A tyrosine stands out from a helix of our target, the uncharacterized protein MJ0365 from Methanocaldococcus jannaschii, offering a ring to pack against and a hydroxyl to hydrogen-bond with. Let's follow a nanobody that sits over it as we go from mutant to mutant. Every structure and effect here comes from computation, and none is measured in an experiment.

Here is the target: MAKAIIDIETTGLNPMEHRIVAIGVKLGDRDIILMDESEYYLLVNFWDTVEKEGIEKIIGFNIDFDWQFLKLRSLYHRLKIKHFRKYQGRVDLRQILNGSGGQYRKGTKLVDYCRFLGIDVPEDDANGSEIPELWEKFEEEGDEEAKRKICEHLKRDLERTWELYKILVDCGLIEE

And here is the starting nanobody: DVQLVESGGGLVQPGGSLRLSCAASGFTFDDYVVGWFRQAPGKEREFIGAIFLSTGRTYYEVSEKGRFTISRDNSKNTLYLQMNSLRPEDTAVYYCAAKSKLEGRRDWKYWGQGTLVTVSS

Backbone model:
Amino acid sequence: MAKAIIDIETTGLNPMEHRIVAIGVKLGDRDIILMDESEYYLLVNFWDTVEKEGIEKIIGFNIDFDWQFLKLRSLYHRLKIKHFRKYQGRVDLRQILNGSGGQYRKGTKLVDYCRFLGIDVPEDDANGSEIPELWEKFEEEGDEEAKRKICEHLKRDLERTWELYKILVDCGLIEE
Amino acid sequence: DVQLVESGGGLVQPGGSLRLSCAASGFTFDDYVVGWFRQAPGKEREFIGAIFLSTGRTYYEVSEKGRFTISRDNSKNTLYLQMNSLRPEDTAVYYCAAKSKLEGRRDWKYWGQGTLVTVSS
């Protein structure tokens, strides 16, 4: 049963108003970065990847955000999908770390847990809030450097999430 | 070395059907997408649809919905374009092309030489 770390980049927060522009898939040591101006093609390629790799479980920090986008944008394009059900098909590291009972931890992000746990967090070429602007430069101007910055940001978040996941498994907070 | 060879073109009456073949060699099935294109006289080349060799998943240009179907044989070495309900405006040279699934959607690197389809009374 294959598990994948998933992270997406979008043009905004609401899948009914915004689209996915990039999807990162980490399978152990291997990264697959999908990025395209056509959301339709991007999602077709993503679902081909899921099927080809036999992915049965997706893992992420706040993975329900990513899943809601993947689900609703795929529905918009009338695409056949695999349903990653809560608990059986999705592992949300943010939910595990925030504790039971819905306690709120203001400002806690993936990088905050990484610093807390000693996971290397080098300064990124870009942060998440810069992605819509970088995407516009790539899409409108063919700016390959902007594309590279988005790709590097996504790769770094995949690696951070993977390192965090491994710690949670090793400490017994996640059972494999 | 990647090679693509189309076949199966010919003359067909309006309303008829034709199946084109694309013989593909020189690459692994898992990493490639094979697409079908056409170019009518005096027109730009037009994308029809494509198939992922890894899974057989297909996708199409929206305007071709319902009349054209892309498939592959069990060996994954031959791709097909099934064309039904043909019209005179479907007259064109038909090409297959290939790209890596990890390249951009328009970065078709390998092309066949084409097969002519003529739809005429």
């Amino acid at each position: 049963m294959a598990k994948a770390i998933i992270d997406i980049e979008t043009t905004g927060l609401n899948p009914m108003e915004h689209r996915i522009v990039a999807i990162g898939v980490k399978l152990g040591d291997r990264d697959i970065i999908l990025m395209d101006e056509s959301e339709y093609y991007l999602l077709v390629n993503f679902w081909d990847t899921v099927e080809k790799e036999g992915i049965e479980k997706i893992i992420g920090f706040n993975i329900d955000f990513d899943w809601q986008f993947l689900k609703l944008r795929s529905l918009y394009h009338r695409l056949k999908i695999k349903h990653f059900r809560k608990y059986q098909g999705r592992v949300d590291l943010r939910q595990i770390l925030n504790g039971s009972g819905g306690q709120y931890r203001k400002g806690t992000k993936l990088v905050d847990y990484c610093r807390f746990l000693g996971i290397d967090v080098p300064e990124d070429d870009a942060n998440g809030s810069e992605i819509p602007e970088l995407w516009e430069k790539f899409e409108e101007e063919g700016d390959e450097e902007a594309k590279r910055k988005i790709c590097e940001h996504l790769k770094r978040d995949l690696e951070r999430t993977w390192e965090l996941y491994k710690i949670l498994v090793d400490c017994g907070l996640i059972e494999e | 070395d990647v090679q693509l060879v189309e076949s199966g073109g010919g003359l067909v009456q309006p309303g008829g059907s034709l199946r084109l073949s694309c013989a593909a060699s020189g690459f692994t099935f898992d990493d490639y997408v094979v697409g079908w294109f056409r170019q009518a006289p005096g027109k730009e080349r037009e994308f029809i649809g494509a198939i992922f060799l890894s899974t057989g998943r297909t996708y199409y240009e929206v305007s071709e919905k319902g009349r054209f179907t892309i498939s592959r044989d069990n060996s994954k070495n031959t791709l097909y374009l099934q064309m039904n309900s043909l019209r005179p405006e479907d007259t064109a040279v038909y090409y297959c092309a290939a790209k890596s699934k990890l390249e951009g959607r328009r970065d078709w690197k390998y092309w066949g030489q084409g097969t002519l389809v003529t739809v005429s009374s």

Numbering runs sequentially along each chain, without an antibody scheme. Our tyrosine is the target's Y41, and its helix continues through V44, N45, D48 and K52. The binder's CDR2 lies along that helix, CDR1 reaches K52, and CDR3 stretches from the helix to the target's D36, on a neighbouring strand.

## Mutant 1: F52R, R57W, K99V

We begin with F52R and R57W in CDR2, plus K99V in CDR3. The modelled interaction gets much weaker. Originally, the binder's F52 rests on the target's V44, N45 and D48, R57 lies against V44 and W47, and K99 hydrogen-bonds to Y41. The mutant cannot be placed reliably, so we have no new contacts to interpret. We keep the starting design.

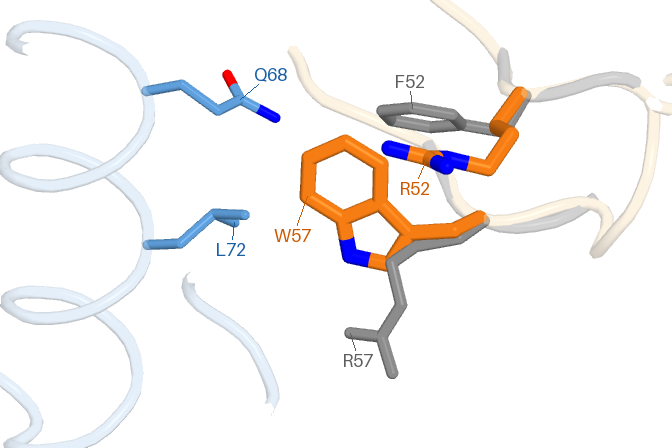
R57W and F52R, with the old binder laid onto the new pose, showing old side chains in gray, new ones in orange and the target's Q68 and L72 in blue. In every panel, a dashed line is a polar contact in that particular model; a bond that most other predictions lack is treated as absent in the text.

## Mutant 2: G56N, K101R, R105F

Next come G56N in CDR2 and K101R and R105F in CDR3, and the predicted effect is strongly negative. Binder position 56 has no lasting contact either way. Arginine at 101 keeps the salt bridge to the target's D48 but comes near the like-charged K52, while phenylalanine at 105 gives up the salt bridge to D36. Repulsion may contribute, though we cannot separate these mutations.

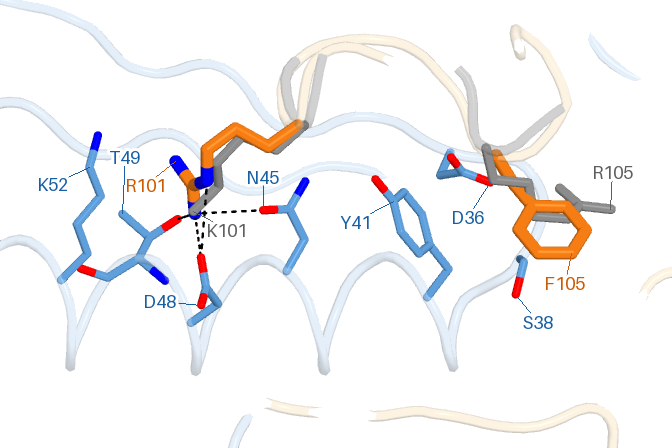
K101R and R105F among the target's D36, Y41, N45, D48 and K52.

## Mutant 3: Y59A

With Y59A alone, in CDR2, the modelled interaction gets weaker. The binder's tyrosine covers the target's Y40, Y41 and V44. Alanine still meets Y40 and V44 but loses Y41, and other contacts shift around it. The inference is that this nonpolar patch suits a broad ring better than a methyl group.

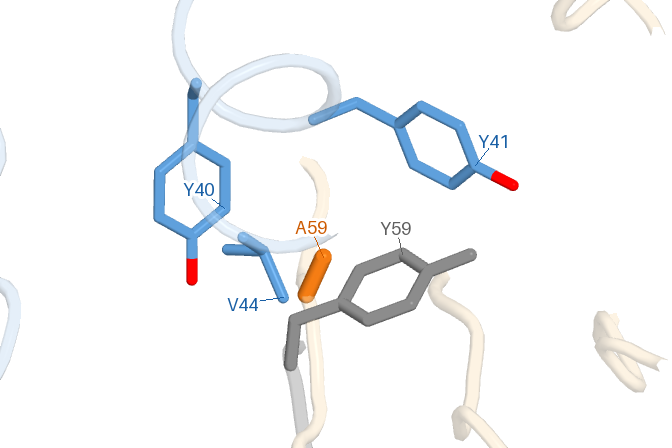
Y59A beside the target's Y40, Y41 and V44.

## Mutant 4: K99N

Now take K99N in CDR3. The predicted effect is neutral. The shorter asparagine loses lysine's hydrogen bond to the target's Y41, while the binder's F52 picks up packing on that ring and other CDR2 contacts rearrange. That bond appears dispensable here, but with nothing gained overall, K99 stays.

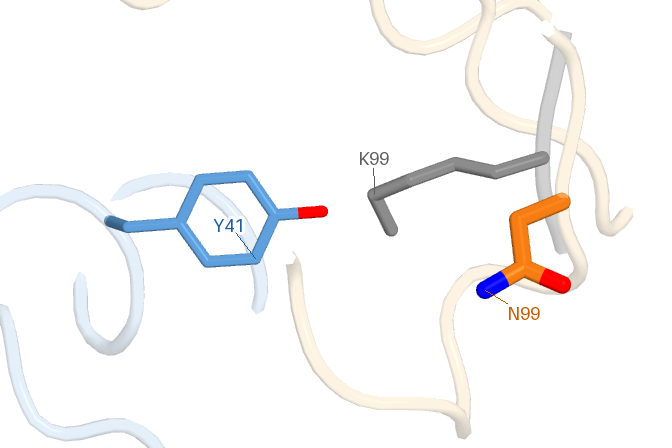
K99N with the target's Y41.

## Mutant 5: F52L, K99H, K101R

Combining F52L in CDR2 with K99H and K101R in CDR3 makes the modelled interaction far weaker. All of these positions face the target helix, where the binder's K101 bonds to N45, D48 and T49. Leucine keeps position 52 hydrophobic and arginine keeps 101 positive, yet no dependable pose emerges. Even mutations that look mild can be costly together.

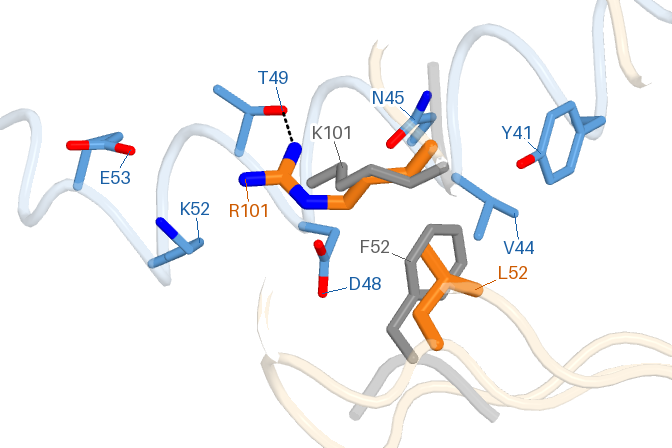
K101R and F52L with target residues including V44, N45, D48 and K52.

## Mutant 6: G104K

What about G104K, in CDR3? Its predicted effect is negative. Glycine only grazes the target's D36, whereas lysine reaches a salt bridge with the target's E144 and lands close to its K147. That like charge, or the loss of glycine's flexibility, may outweigh the new pairing.

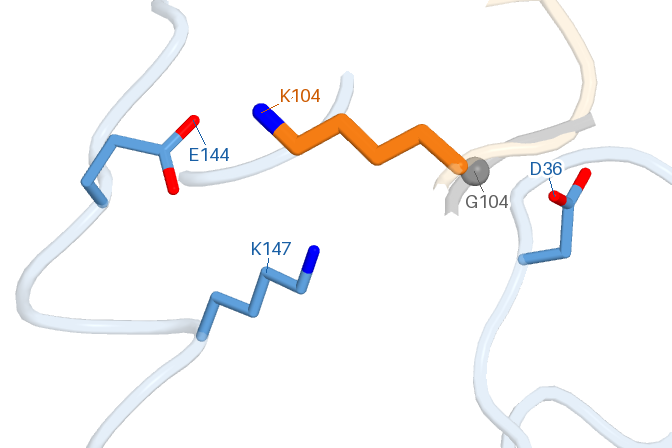
G104K with the target's D36, E144 and K147.

## Mutant 7: R105Y

One position along CDR3 we have R105Y, and the modelled interaction gets stronger. Tyrosine gives up the salt bridge to the target's D36, but keeps the backbone hydrogen bond to it and the packing against D36, S38 and Y41. Elsewhere, the binder's F52 gains packing on Y41, and K101 gains a backbone hydrogen bond to it.

Perhaps the new ring helps the loops settle around the target's tyrosine. Mutant 2 also has a ring at 105, but its other mutations prevent a fair comparison. R105Y is carried forward in the best design so far.

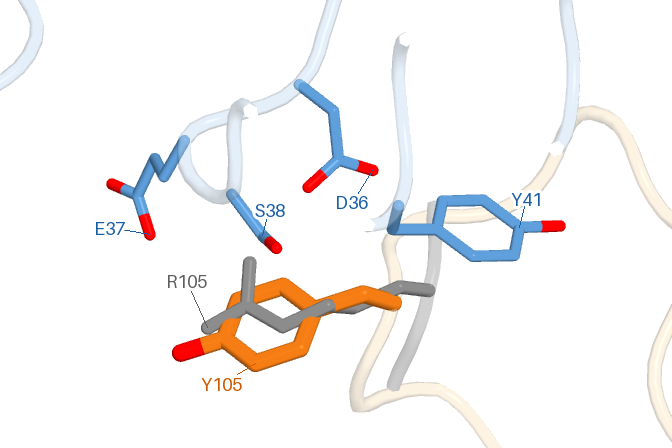
R105Y against the target's D36, E37, S38 and Y41.

## Mutant 8: R57I, L102Y, E103R

On that background come R57I in CDR2 and L102Y and E103R in CDR3. The predicted effect is positive. Going in, the binder's R57 lies on the target's V44, W47 and D48, pairs with E51 and bonds to the backbone of K80. Isoleucine simply rests against D48 and E51.

At binder position 102, leucine hardly reaches the target strand, whereas tyrosine settles on its hydrophobic I32 and L34. Position 103 stays marginal. The strand packing is a plausible source of the gain, though it isn't isolated, and we keep all three mutations.

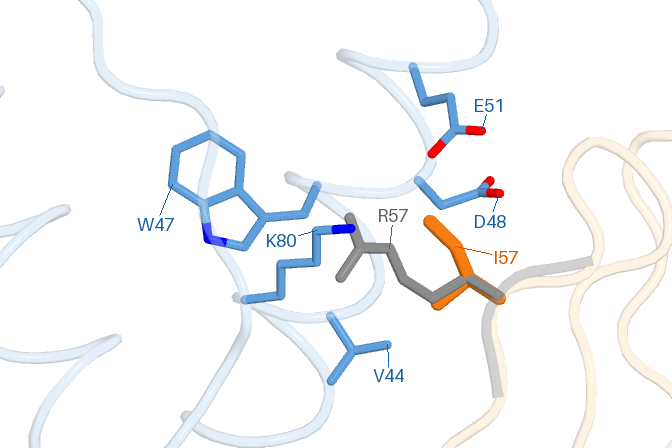
R57I with the target's V44, W47, D48, E51 and K80.

## Mutant 9: Y59E, K99F, K101A, R106H

Here Y59E in CDR2 joins K99F, K101A and R106H in CDR3, and the modelled interaction weakens sharply. Glutamate puts a charge where a ring covered the target's Y40, Y41 and V44. Alanine cannot make lysine's side-chain bonds to N45, D48 and T49, and the binder's K99 and R106, partners of Y41 and E37, go too. The pose is too uncertain to say which loss matters most.

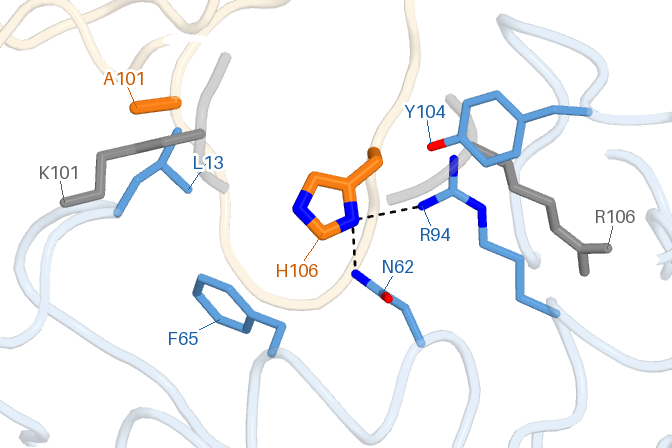
K101A and R106H, with the old binder laid onto the new pose, near the target's L13, N62, F65, R94 and Y104.

## Mutant 10: D31Y, T55N, K99F, R103Y

This mutant has D31Y in CDR1, T55N in CDR2, and K99F and R103Y in CDR3. We see a large negative predicted effect. Beforehand, the binder's D31 pairs with the target's K52, T55 hydrogen-bonds to D48 and K99 to Y41, while R103 makes little contact. Disturbing those polar links together may be the trouble, but there is no trustworthy pose to check.

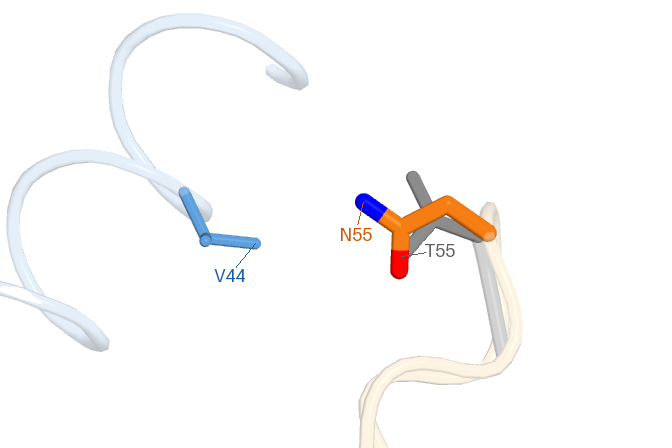
T55N near the target's V44, with the old binder superimposed on the new pose.

## Mutant 11: F52L, K101N, Y102F, Y105Q

With F52L in CDR2 and K101N, Y102F and Y105Q in CDR3, the modelled interaction gets much weaker. The binder loses the rings at 52 and 105 that lean on the target's Y41, along with the charge that pairs with D48. Position 102 loses only a hydroxyl. The mutant finds no convincing placement, so the cause stays unresolved.

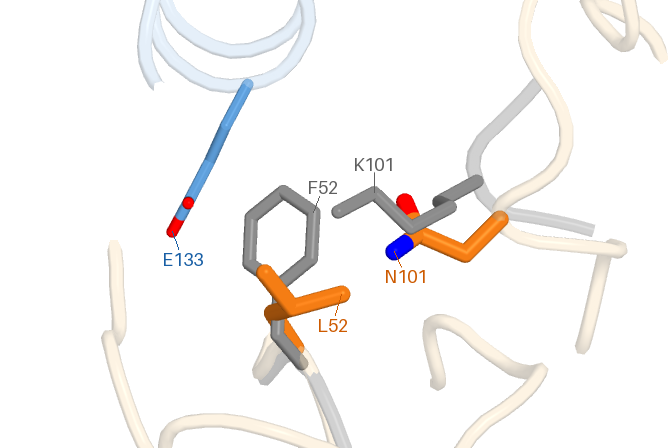
F52L and K101N near the target's E133, with the old binder overlaid on the new pose.

## Mutant 12: G56N

G56N now appears by itself, and the modelled interaction is essentially unchanged. Neither glycine nor asparagine at this CDR2 position holds a contact with the target. That suggests mutant 2's loss comes from its CDR3 mutations, although the background differs. The best design so far keeps its glycine.

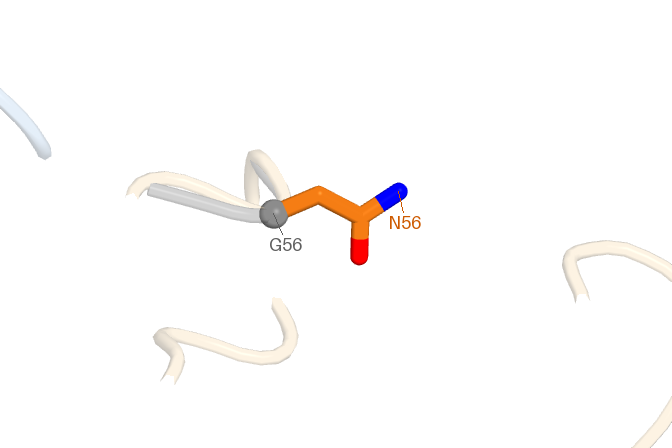
G56N, with no target residue near enough to draw.

## Mutant 13: I57R

I57R restores the original CDR2 residue, with a roughly neutral predicted effect. Arginine trades isoleucine's contacts on the target's D48 and E51 for V44, W47 and the K80 backbone. Meanwhile, the binder's K101 loses its packing on N45, and Y102 its packing on I32. Since either residue serves at 57, mutant 8's gain more likely lies in CDR3. Isoleucine stays.

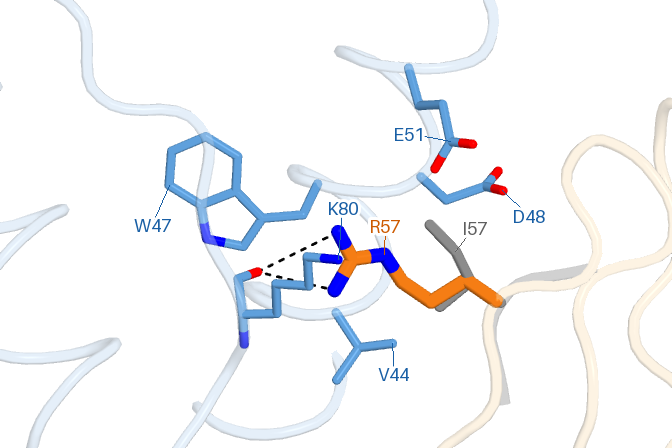
I57R among the target's V44, W47, D48, E51 and K80.

## Mutant 14: F29S, G56N, G104S, R106K

Now consider F29S in CDR1, G56N in CDR2, and G104S and R106K in CDR3. Together they make the modelled interaction stronger. Binder positions 29 and 56 have no persistent target contact before or after. The visible change is at the target's loop residue E37, where S104 adds a hydrogen bond and the salt bridge from 106 fades to a glancing touch.

A small hydroxyl side chain may suit position 104 better than mutant 6's long, charged lysine, but serine cannot take sole credit. All four mutations enter the best design so far.

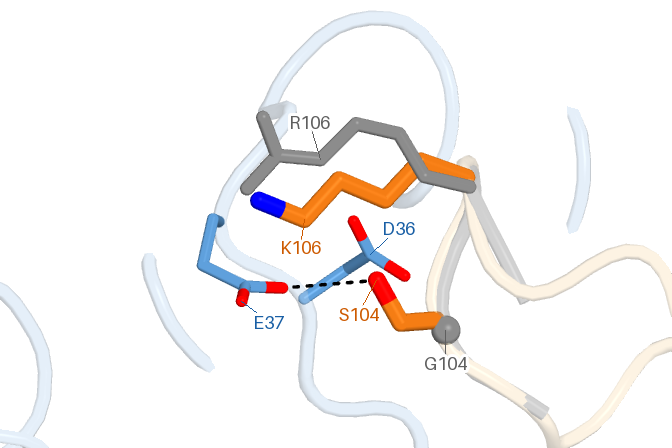
G104S and R106K beside the target's D36 and E37.

## Mutant 15: F52N, S54M, I57L, K99N

For F52N, S54M and I57L in CDR2, with K99N in CDR3, the predicted effect is strongly negative. The binder loses the ring lying across the target's Y41, V44, N45 and D48, and the serine hydroxyl that bonds to D48. Since K99N and a swap at 57 are each tolerated earlier, positions 52 and 54 are the likelier causes, though no reliable pose confirms it.

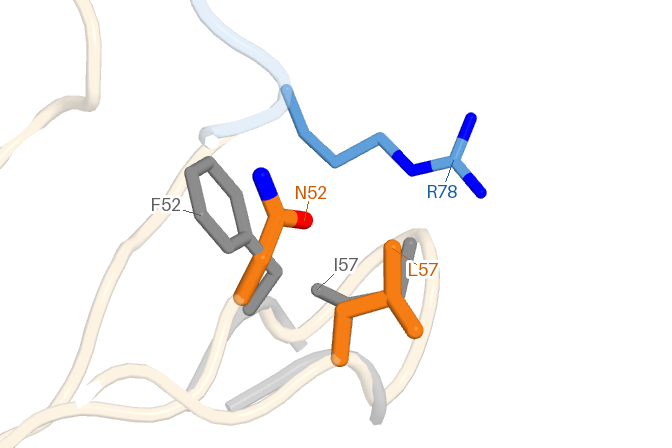
F52N and I57L near the target's R78, with the old binder laid onto the new pose.

## Mutant 16: V33Y, F52L, Y105M

Under V33Y in CDR1, F52L in CDR2 and Y105M in CDR3, the modelled interaction becomes far weaker. These positions surround the target's Y41: the binder's V33 brushes it, while F52 and Y105 press against it. Crowding from a new ring or loss of the old ones could be responsible, but the placement is too doubtful to tell.

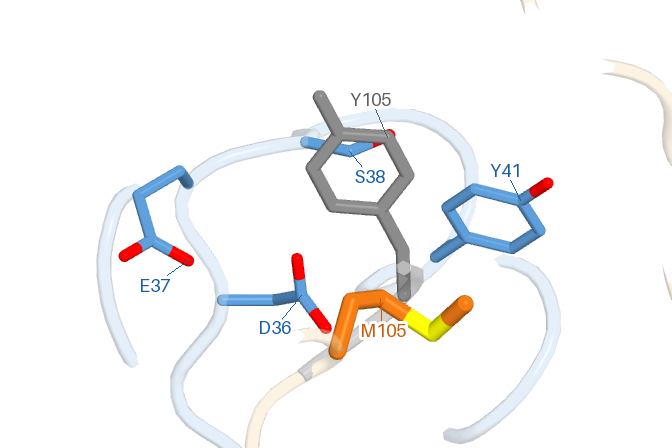
Y105M with the target's D36, E37, S38 and Y41.

## What the target wants

The best design overall is mutant 14, carrying F29S, G56N, R57I, L102Y, E103R, G104S, R105Y and R106K. Its modelled interaction is much stronger than the starting design's, and its interface is predicted with confidence.

Here is its sequence: DVQLVESGGGLVQPGGSLRLSCAASGFTSDDYVVGWFRQAPGKEREFIGAIFLSTNITYYEVSEKGRFTISRDNSKNTLYLQMNSLRPEDTAVYYCAAKSKYRSYKDWKYWGQGTLVTVSS

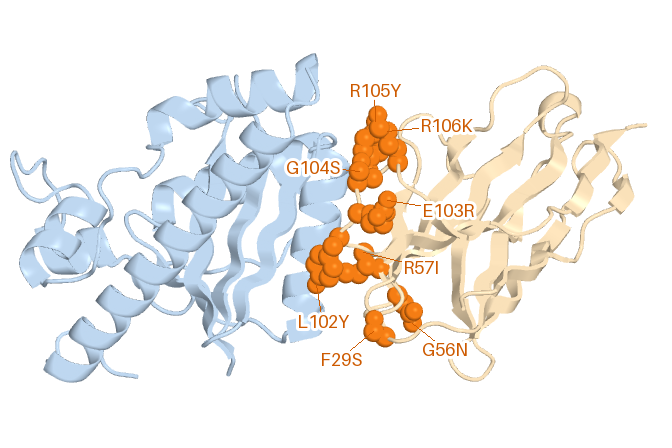
The whole final complex, with the target in pale blue, the binder in pale orange and side chains that differ from the start as orange spheres.

So what do the predictions favor? First, they favor aromatic rings around the target's Y41, supplied by the binder's F52, Y59 and Y105. Single mutations support the tyrosines. Every mutant that replaces F52 does far worse, but always with other mutations present.

Second, they favor polar partners farther along the helix: the binder's K101 for the target's N45, D48 and T49, the small hydroxyl residues S54 and T55 for D48, and the acidic D30 and D31 for K52. At the edge of the site, they favor tyrosine at 102 over the target's I32 and L34, and serine at 104 beside E37. These preferences rest on modelled contacts and combined mutations.

Binder positions 56, 57 and 99 tolerate the single swaps tried. The predictions argue against trimming 59 to alanine, placing lysine at 104, or replacing several helix contacts at once, especially when F52 or K101 is among them.